Shaping a minibinder against a Nitrospina BON domain protein

The target is a BON domain-containing protein from Nitrospina, and the sequence used here may represent a single domain. Its site comprises an exposed strand edge with neighboring helices and loops.

Target sequence: MLRWMSCALLTIALLLPVSTYARELRQPWQILIDSVTYLRGLPEVAWVRVEGHHVLIGWTEPPRRFRAINLTAAKYASRALPKEEVHIVSLRANQDEWHPGSDEPSLCTTAAIKGEIIKTNC

Starting binder, 70 residues: DLADGLDPFRLEVRLSDISEAEVRAIARSYYDDAKADGAIDPRVVIRRSRGGDRDYTLTIEERRRRARAQ

All structures and outcomes here come from computer prediction, and none from experiment. Each variant is compared with the parent sequence, the best design up to that point, and swaps are always made in the binder.

At the start, the binder's first strand pairs with the target's edge through backbone hydrogen bonds from Arg10, Glu12 and Arg14. These residues also form salt bridges with target Asp96, Arg49 and Glu51, respectively. Between and beside them, binder Phe9, Leu11, Val13 and Leu15 supply nonpolar contacts.

The first variant has glutamate in place of Arg10, leucine in place of Glu12, methionine in place of Leu15 and valine in place of Tyr30. Predicted affinity is far lower. The strands still pair, but in a different pose, without the salt bridges to target Asp96 and Arg49, and position 30 leaves target Trp29. Glu10 may also repel the target's aspartate, although no single swap can be blamed.

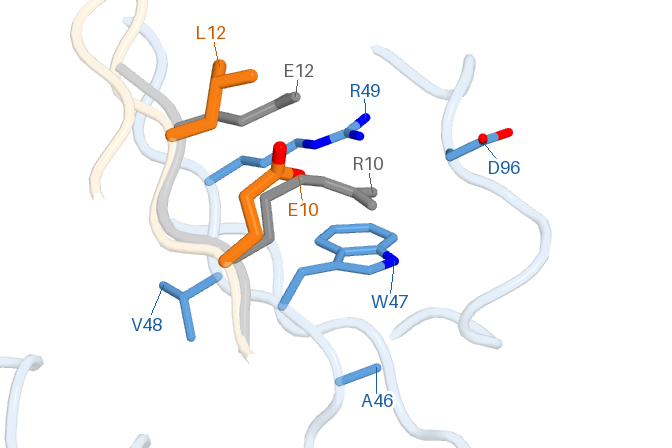
Glu10 and Leu12 near target Trp47, Arg49 and Asp96, with old side chains gray, new ones orange and target residues blue. Dashes in these pictures mark polar contacts in a single prediction; only those that persist from model to model count as bonds in the text.

Another variant puts isoleucine in place of Arg10, valine in place of Leu11, glutamine in place of Arg64 and valine in place of Ala69. It is predicted to bind far more weakly. No reliable pose emerges, so explanations rest on the parent's contacts. There, Leu11 lies against target Ile33 and Val48, and Arg64 hydrogen bonds to the target backbone; shorter side chains may fail to reach.

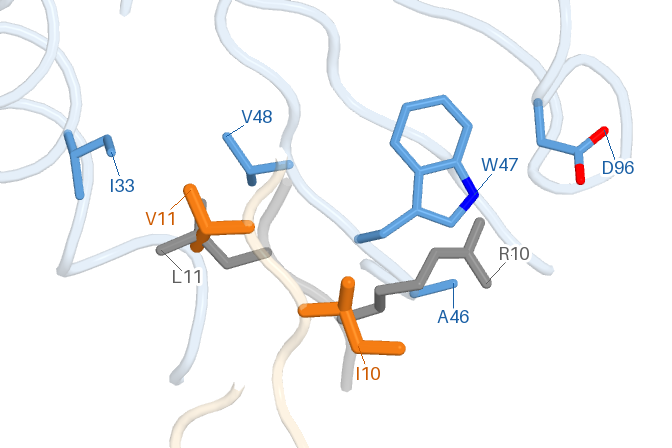
The swaps to Ile10 and Val11, with target Ile33, Trp47, Val48 and Asp96.

With aspartate in place of Glu12 and leucine in place of Ile26, predicted affinity falls. Helical position 26 still touches target Trp29, while Asp12 keeps its backbone bonds but loses the salt bridge to target Arg49. Aspartate is one methylene shorter than glutamate, so reach may matter as well as charge.

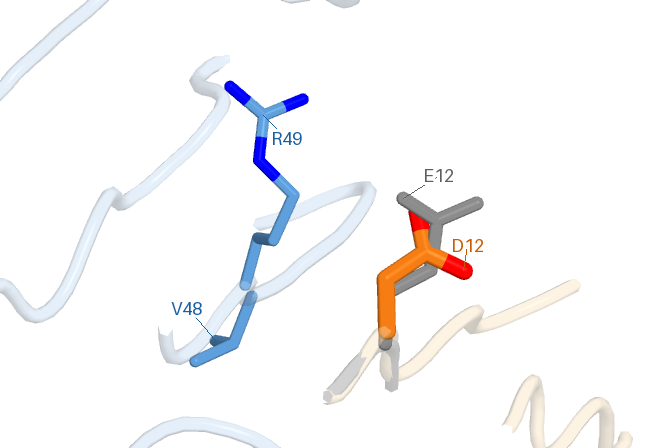
The swap to Asp12, with target Val48 and Arg49.

Next come isoleucine in place of Phe9, valine in place of Leu15, aspartate in place of Glu62 and methionine in place of Arg68. The combination is predicted to be strongly deleterious, and the model cannot place the binder with confidence. The parent's Phe9 nestles among target Arg40, Ala46, Trp47 and Val48, a space that branched isoleucine may fill poorly, though the other swaps could contribute.

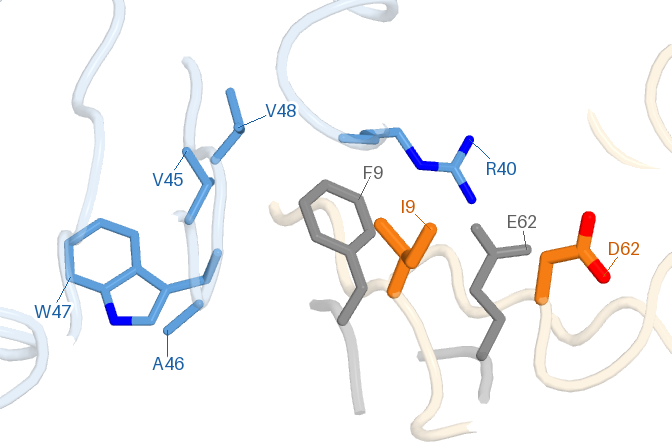
The swaps to Ile9 and Asp62, with target Arg40 and Val45 through Val48.

Tyrosine in place of Phe9, on its own, makes predicted affinity fall sharply. The pose again becomes uncertain. Since only a hydroxyl is added, the pocket probably lacks either room or a hydrogen-bonding partner for it.

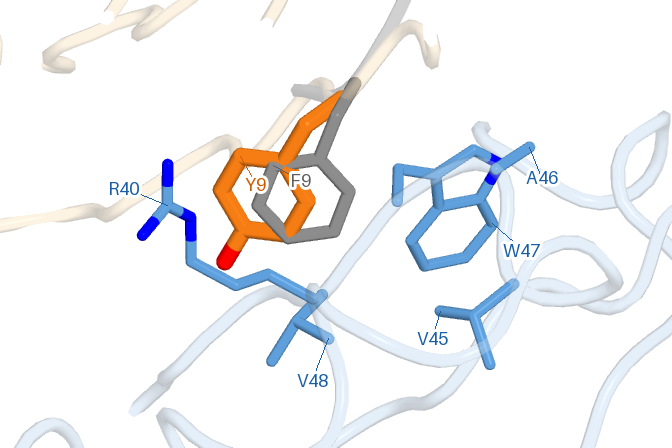
The swap to Tyr9, overlaid on the parent's pose, with target Arg40 and Val45 through Val48.

A variant with tyrosine in place of Ile18 and alanine in place of Arg68 is predicted to bind more tightly. Neither original loop residue made steady contact, but Tyr18 now rests against target Arg23 and Trp29 and hydrogen bonds to the latter. As the pose shifts, binder Asp17 and Glu22 also engage target Arg23, and Val13 reaches target Val50. Ala68 stays clear of the target, making tyrosine the likelier cause. This becomes the parent sequence.

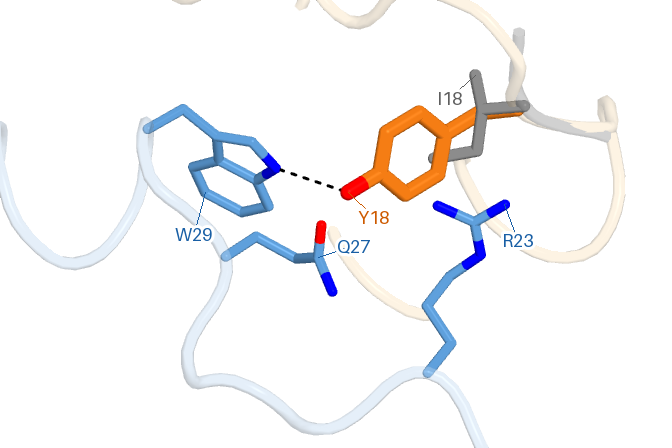
The swap to Tyr18, with target Arg23, Gln27 and Trp29.

The following variant carries lysine in place of Arg10, glycine in place of Leu11, glutamate in place of Asp17 and glutamate in place of Tyr30. Its predicted affinity is much lower. No dependable complex is modelled. Glycine removes the side chain that met target Ile33 and Val48 and may loosen the strand, while Glu30 puts a charge where a ring lay against target Trp29.

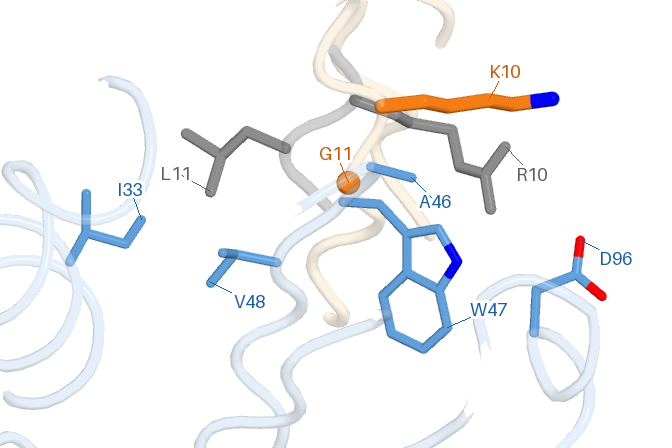
The swaps to Lys10 and Gly11, overlaid on the parent's pose, with target Ile33, Trp47, Val48 and Asp96.

Methionine in place of Val13, glutamine in place of Tyr18, methionine in place of Tyr30 and tryptophan in place of Glu62 are together predicted to be deleterious. Met13 loses target Val50, and Trp62 replaces a salt bridge to target Arg40 with packing. Gln18 merely grazes target Gln27, and binder Asp17 and Glu22 release target Arg23, suggesting that the tyrosine held this region in position.

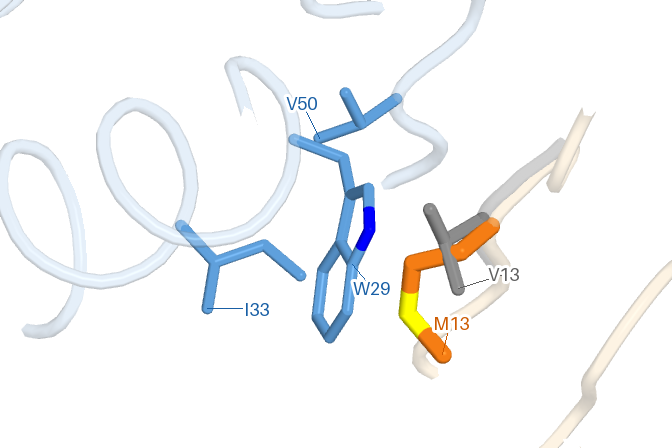
The swap to Met13, with target Trp29, Ile33 and Val50.

With isoleucine in place of Tyr18, leucine in place of Tyr30, proline in place of Ser49 and aspartate in place of Glu62, predicted affinity is lower. Asp62 preserves the salt bridge, but positions 18 and 30 lose steady contact and the pose shifts. The bonds to target Arg23 again vanish along with Tyr18, strengthening the case for that residue.

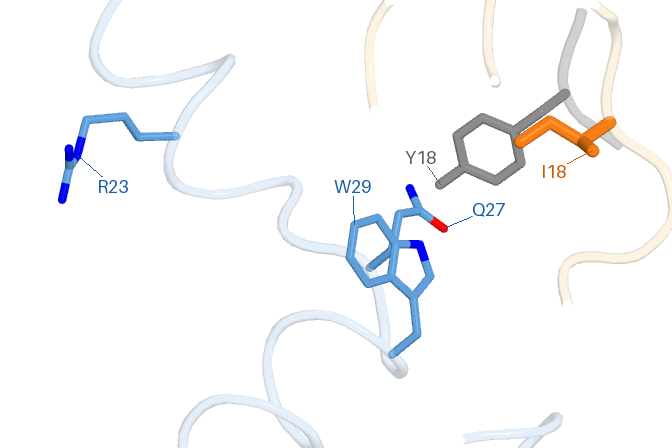
The swap to Ile18, with target Arg23, Gln27 and Trp29.

Alanine in place of Arg10, asparagine in place of Glu12, glutamate in place of Asp37 and alanine in place of Glu62 give a variant predicted to bind much more weakly. Its placement is unresolved. The swaps at 10, 12 and 62 remove charges that paired with target Asp96, Arg49 and Arg40, and the cost may be cumulative.

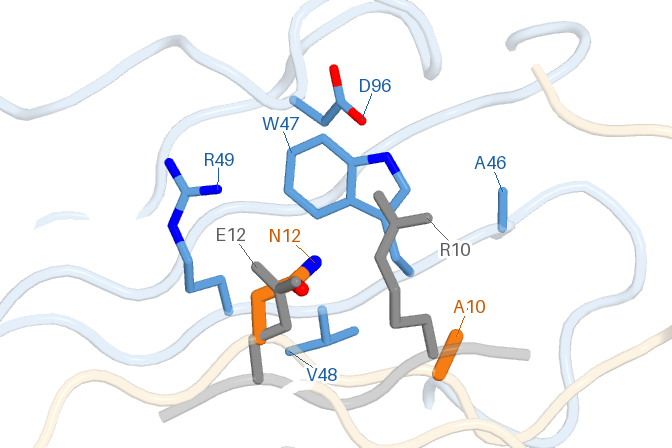
The swaps to Ala10 and Asn12, overlaid on the parent's pose, with target Trp47, Arg49 and Asp96.

Histidine in place of Phe9 is predicted to be strongly deleterious. As with tyrosine, no trustworthy pose results. Both replacements are aromatic but more polar, which suggests that this pocket needs a nonpolar ring.

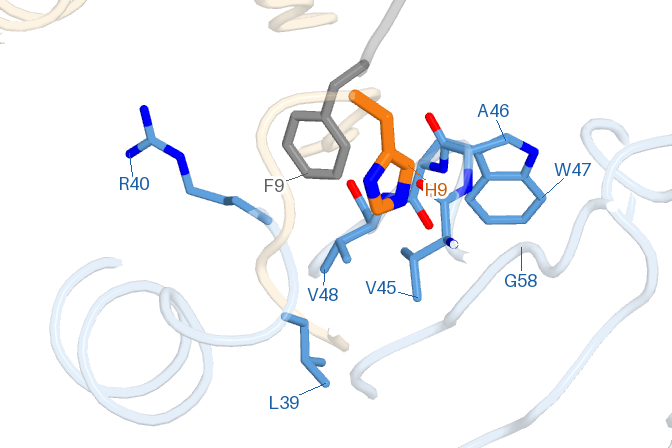
The swap to His9, overlaid on the parent's pose, with target Leu39, Arg40 and Val45 through Val48.

Phenylalanine in place of Arg10 is predicted to be neutral. Packing against target Trp47 and the salt bridge to target Asp96 disappear, while the backbone bonds to target Ala46 and Val48 survive. The arginine side chain thus seems dispensable, and its loss alone is unlikely to explain the earlier declines. The parent keeps Arg10.

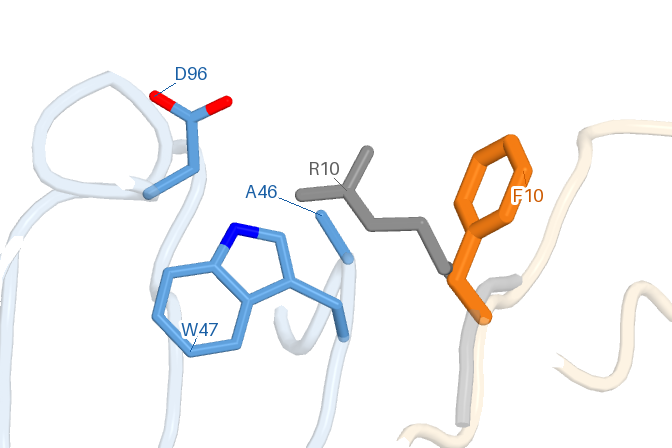
The swap to Phe10, with target Ala46, Trp47 and Asp96.

When glutamate in place of Arg10 is combined with glutamate in place of Val13, alanine in place of Arg14 and lysine in place of Ala67, predicted affinity falls steeply. The model finds no convincing arrangement. Glu13 would push a charge against target Trp29, Ile33 and Val50, a plausible penalty, and Ala14 cannot pair with target Glu51.

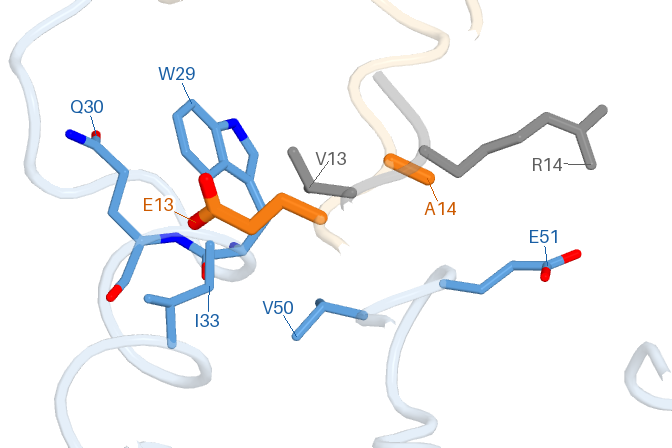
The swaps to Glu13 and Ala14, overlaid on the parent's pose, with target Trp29, Ile33, Val50 and Glu51.

Tryptophan in place of Glu62 is now tried alone, and predicted affinity rises. This third-strand position gives up its salt bridge to pack against target Arg40, and binder Arg64 gains a bond to the backbone of target Pro43. A broad indole suits arginine's flat, charged end and may be worth more than an exposed ion pair. Accompanying swaps apparently masked this benefit earlier. Trp62 joins the parent sequence.

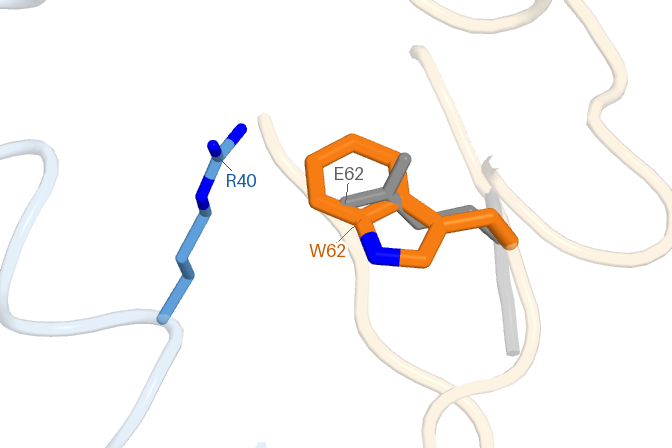
The swap to Trp62, with target Arg40.

With tyrosine in place of Leu15, the binder is predicted to bind far more weakly. Tyr15 still touches target Trp29, and new contacts form with target Leu25, but binder Phe9, Val13 and Ile26 lose target Ala46, Val50 and Trp29, respectively. The larger ring appears to disturb packing along the interface.

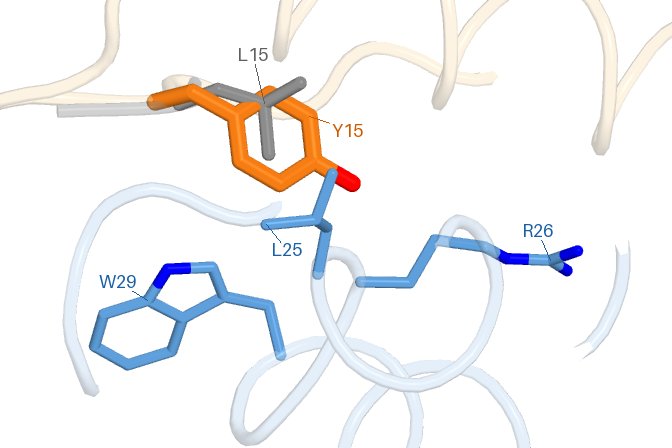
The swap to Tyr15, with target Leu25, Arg26 and Trp29.

A further variant has isoleucine in place of Val13, glutamine in place of Tyr30, glycine in place of Asp37 and asparagine in place of Gly52. Predicted affinity is higher. Ile13 retains target Trp29 and Ile33 but not Val50, Gln30 only brushes target Trp29, and Gly37 and Asn52 make no steady contact. Binder Arg64 also releases target Pro43. The contacts do not explain the gain, and all four swaps pass into the parent sequence.

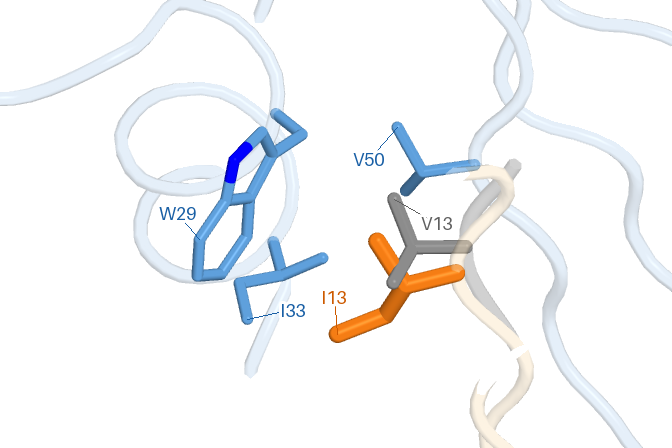
The swap to Ile13, with target Trp29, Ile33 and Val50.

Phenylalanine in place of Tyr56 and isoleucine in place of Thr59 leave predicted affinity about the same. Neither third-strand position steadily touches the target before or after, which fits the result. The parent is retained.

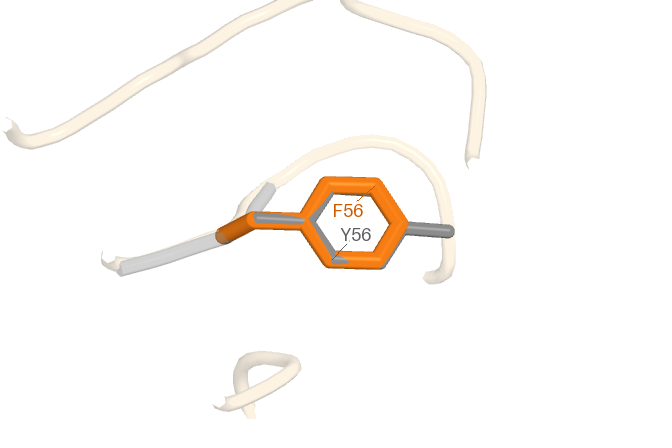
The swap to Phe56, with no target residue close enough to draw.

Isoleucine in place of Arg14, with proline in place of Glu61, is predicted to be neutral. Ile14 keeps the backbone bond to target Val50 and lies against target Arg49 and Glu51, while Pro61 makes no steady contact. This packing, with small gains elsewhere, may offset the lost salt bridge to target Glu51. Neither swap is kept.

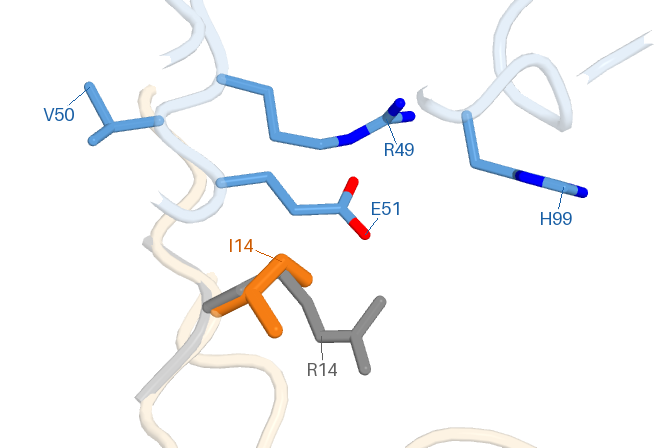
The swap to Ile14, with target Arg49, Val50, Glu51 and His99.

With methionine in place of Arg64, predicted affinity falls. Arginine donates hydrogen bonds to the backbone of target Arg40, Leu42 and Val45, whereas methionine has no side-chain donor and scarcely reaches target Arg40. A new contact between binder Arg66 and target Pro43 apparently cannot compensate.

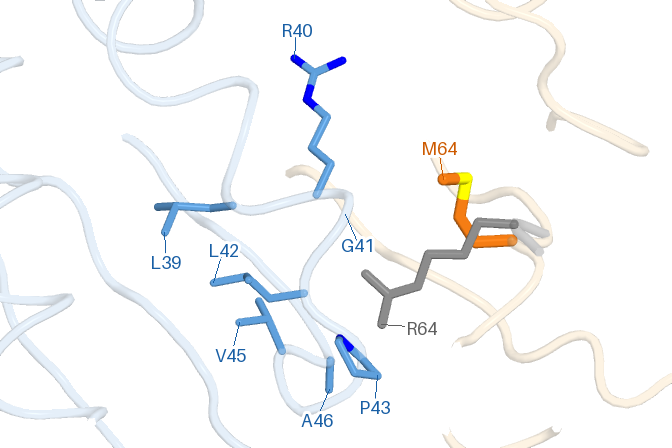
The swap to Met64, with target Leu39 through Pro43, Val45 and Ala46.

The best design therefore carries Ile13, Tyr18, Gln30, Gly37, Asn52, Trp62 and Ala68. Its interface is modelled with confidence, and its predicted affinity is far higher than that of the starting binder.

Final sequence: DLADGLDPFRLEIRLSDYSEAEVRAIARSQYDDAKAGGAIDPRVVIRRSRGNDRDYTLTIEWRRRRAAAQ

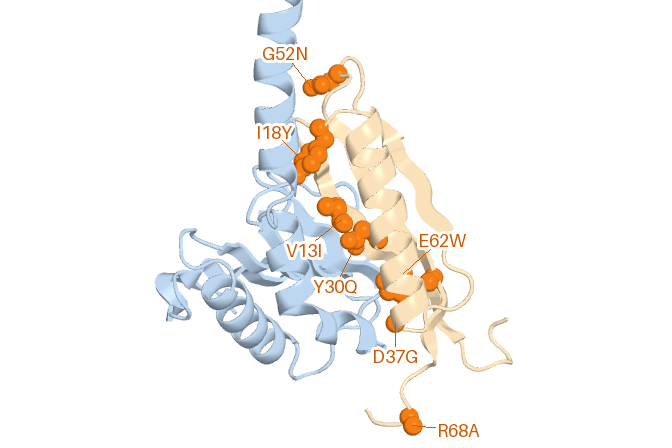
The final complex, with the target pale blue, the binder pale orange and side chains that differ from the start as orange spheres.

For this target, the predictions favor a binder strand paired with target Ala46, Val48 and Val50, carrying phenylalanine at 9, leucine at 11 and 15, and valine or isoleucine at 13. Glutamate at 12 appears useful for reaching target Arg49, whereas positions 10 and 14 can accept certain nonpolar residues. Around the strand, they favor tyrosine at 18 beside target Arg23 and Trp29, tryptophan at 62 against target Arg40, and arginine at 64 to bond with the target backbone. They argue against polar rings at 9, tyrosine at 15 and loss of the donor at 64 and, less certainly because those swaps came in groups, against glycine at 11 or a charge at 13.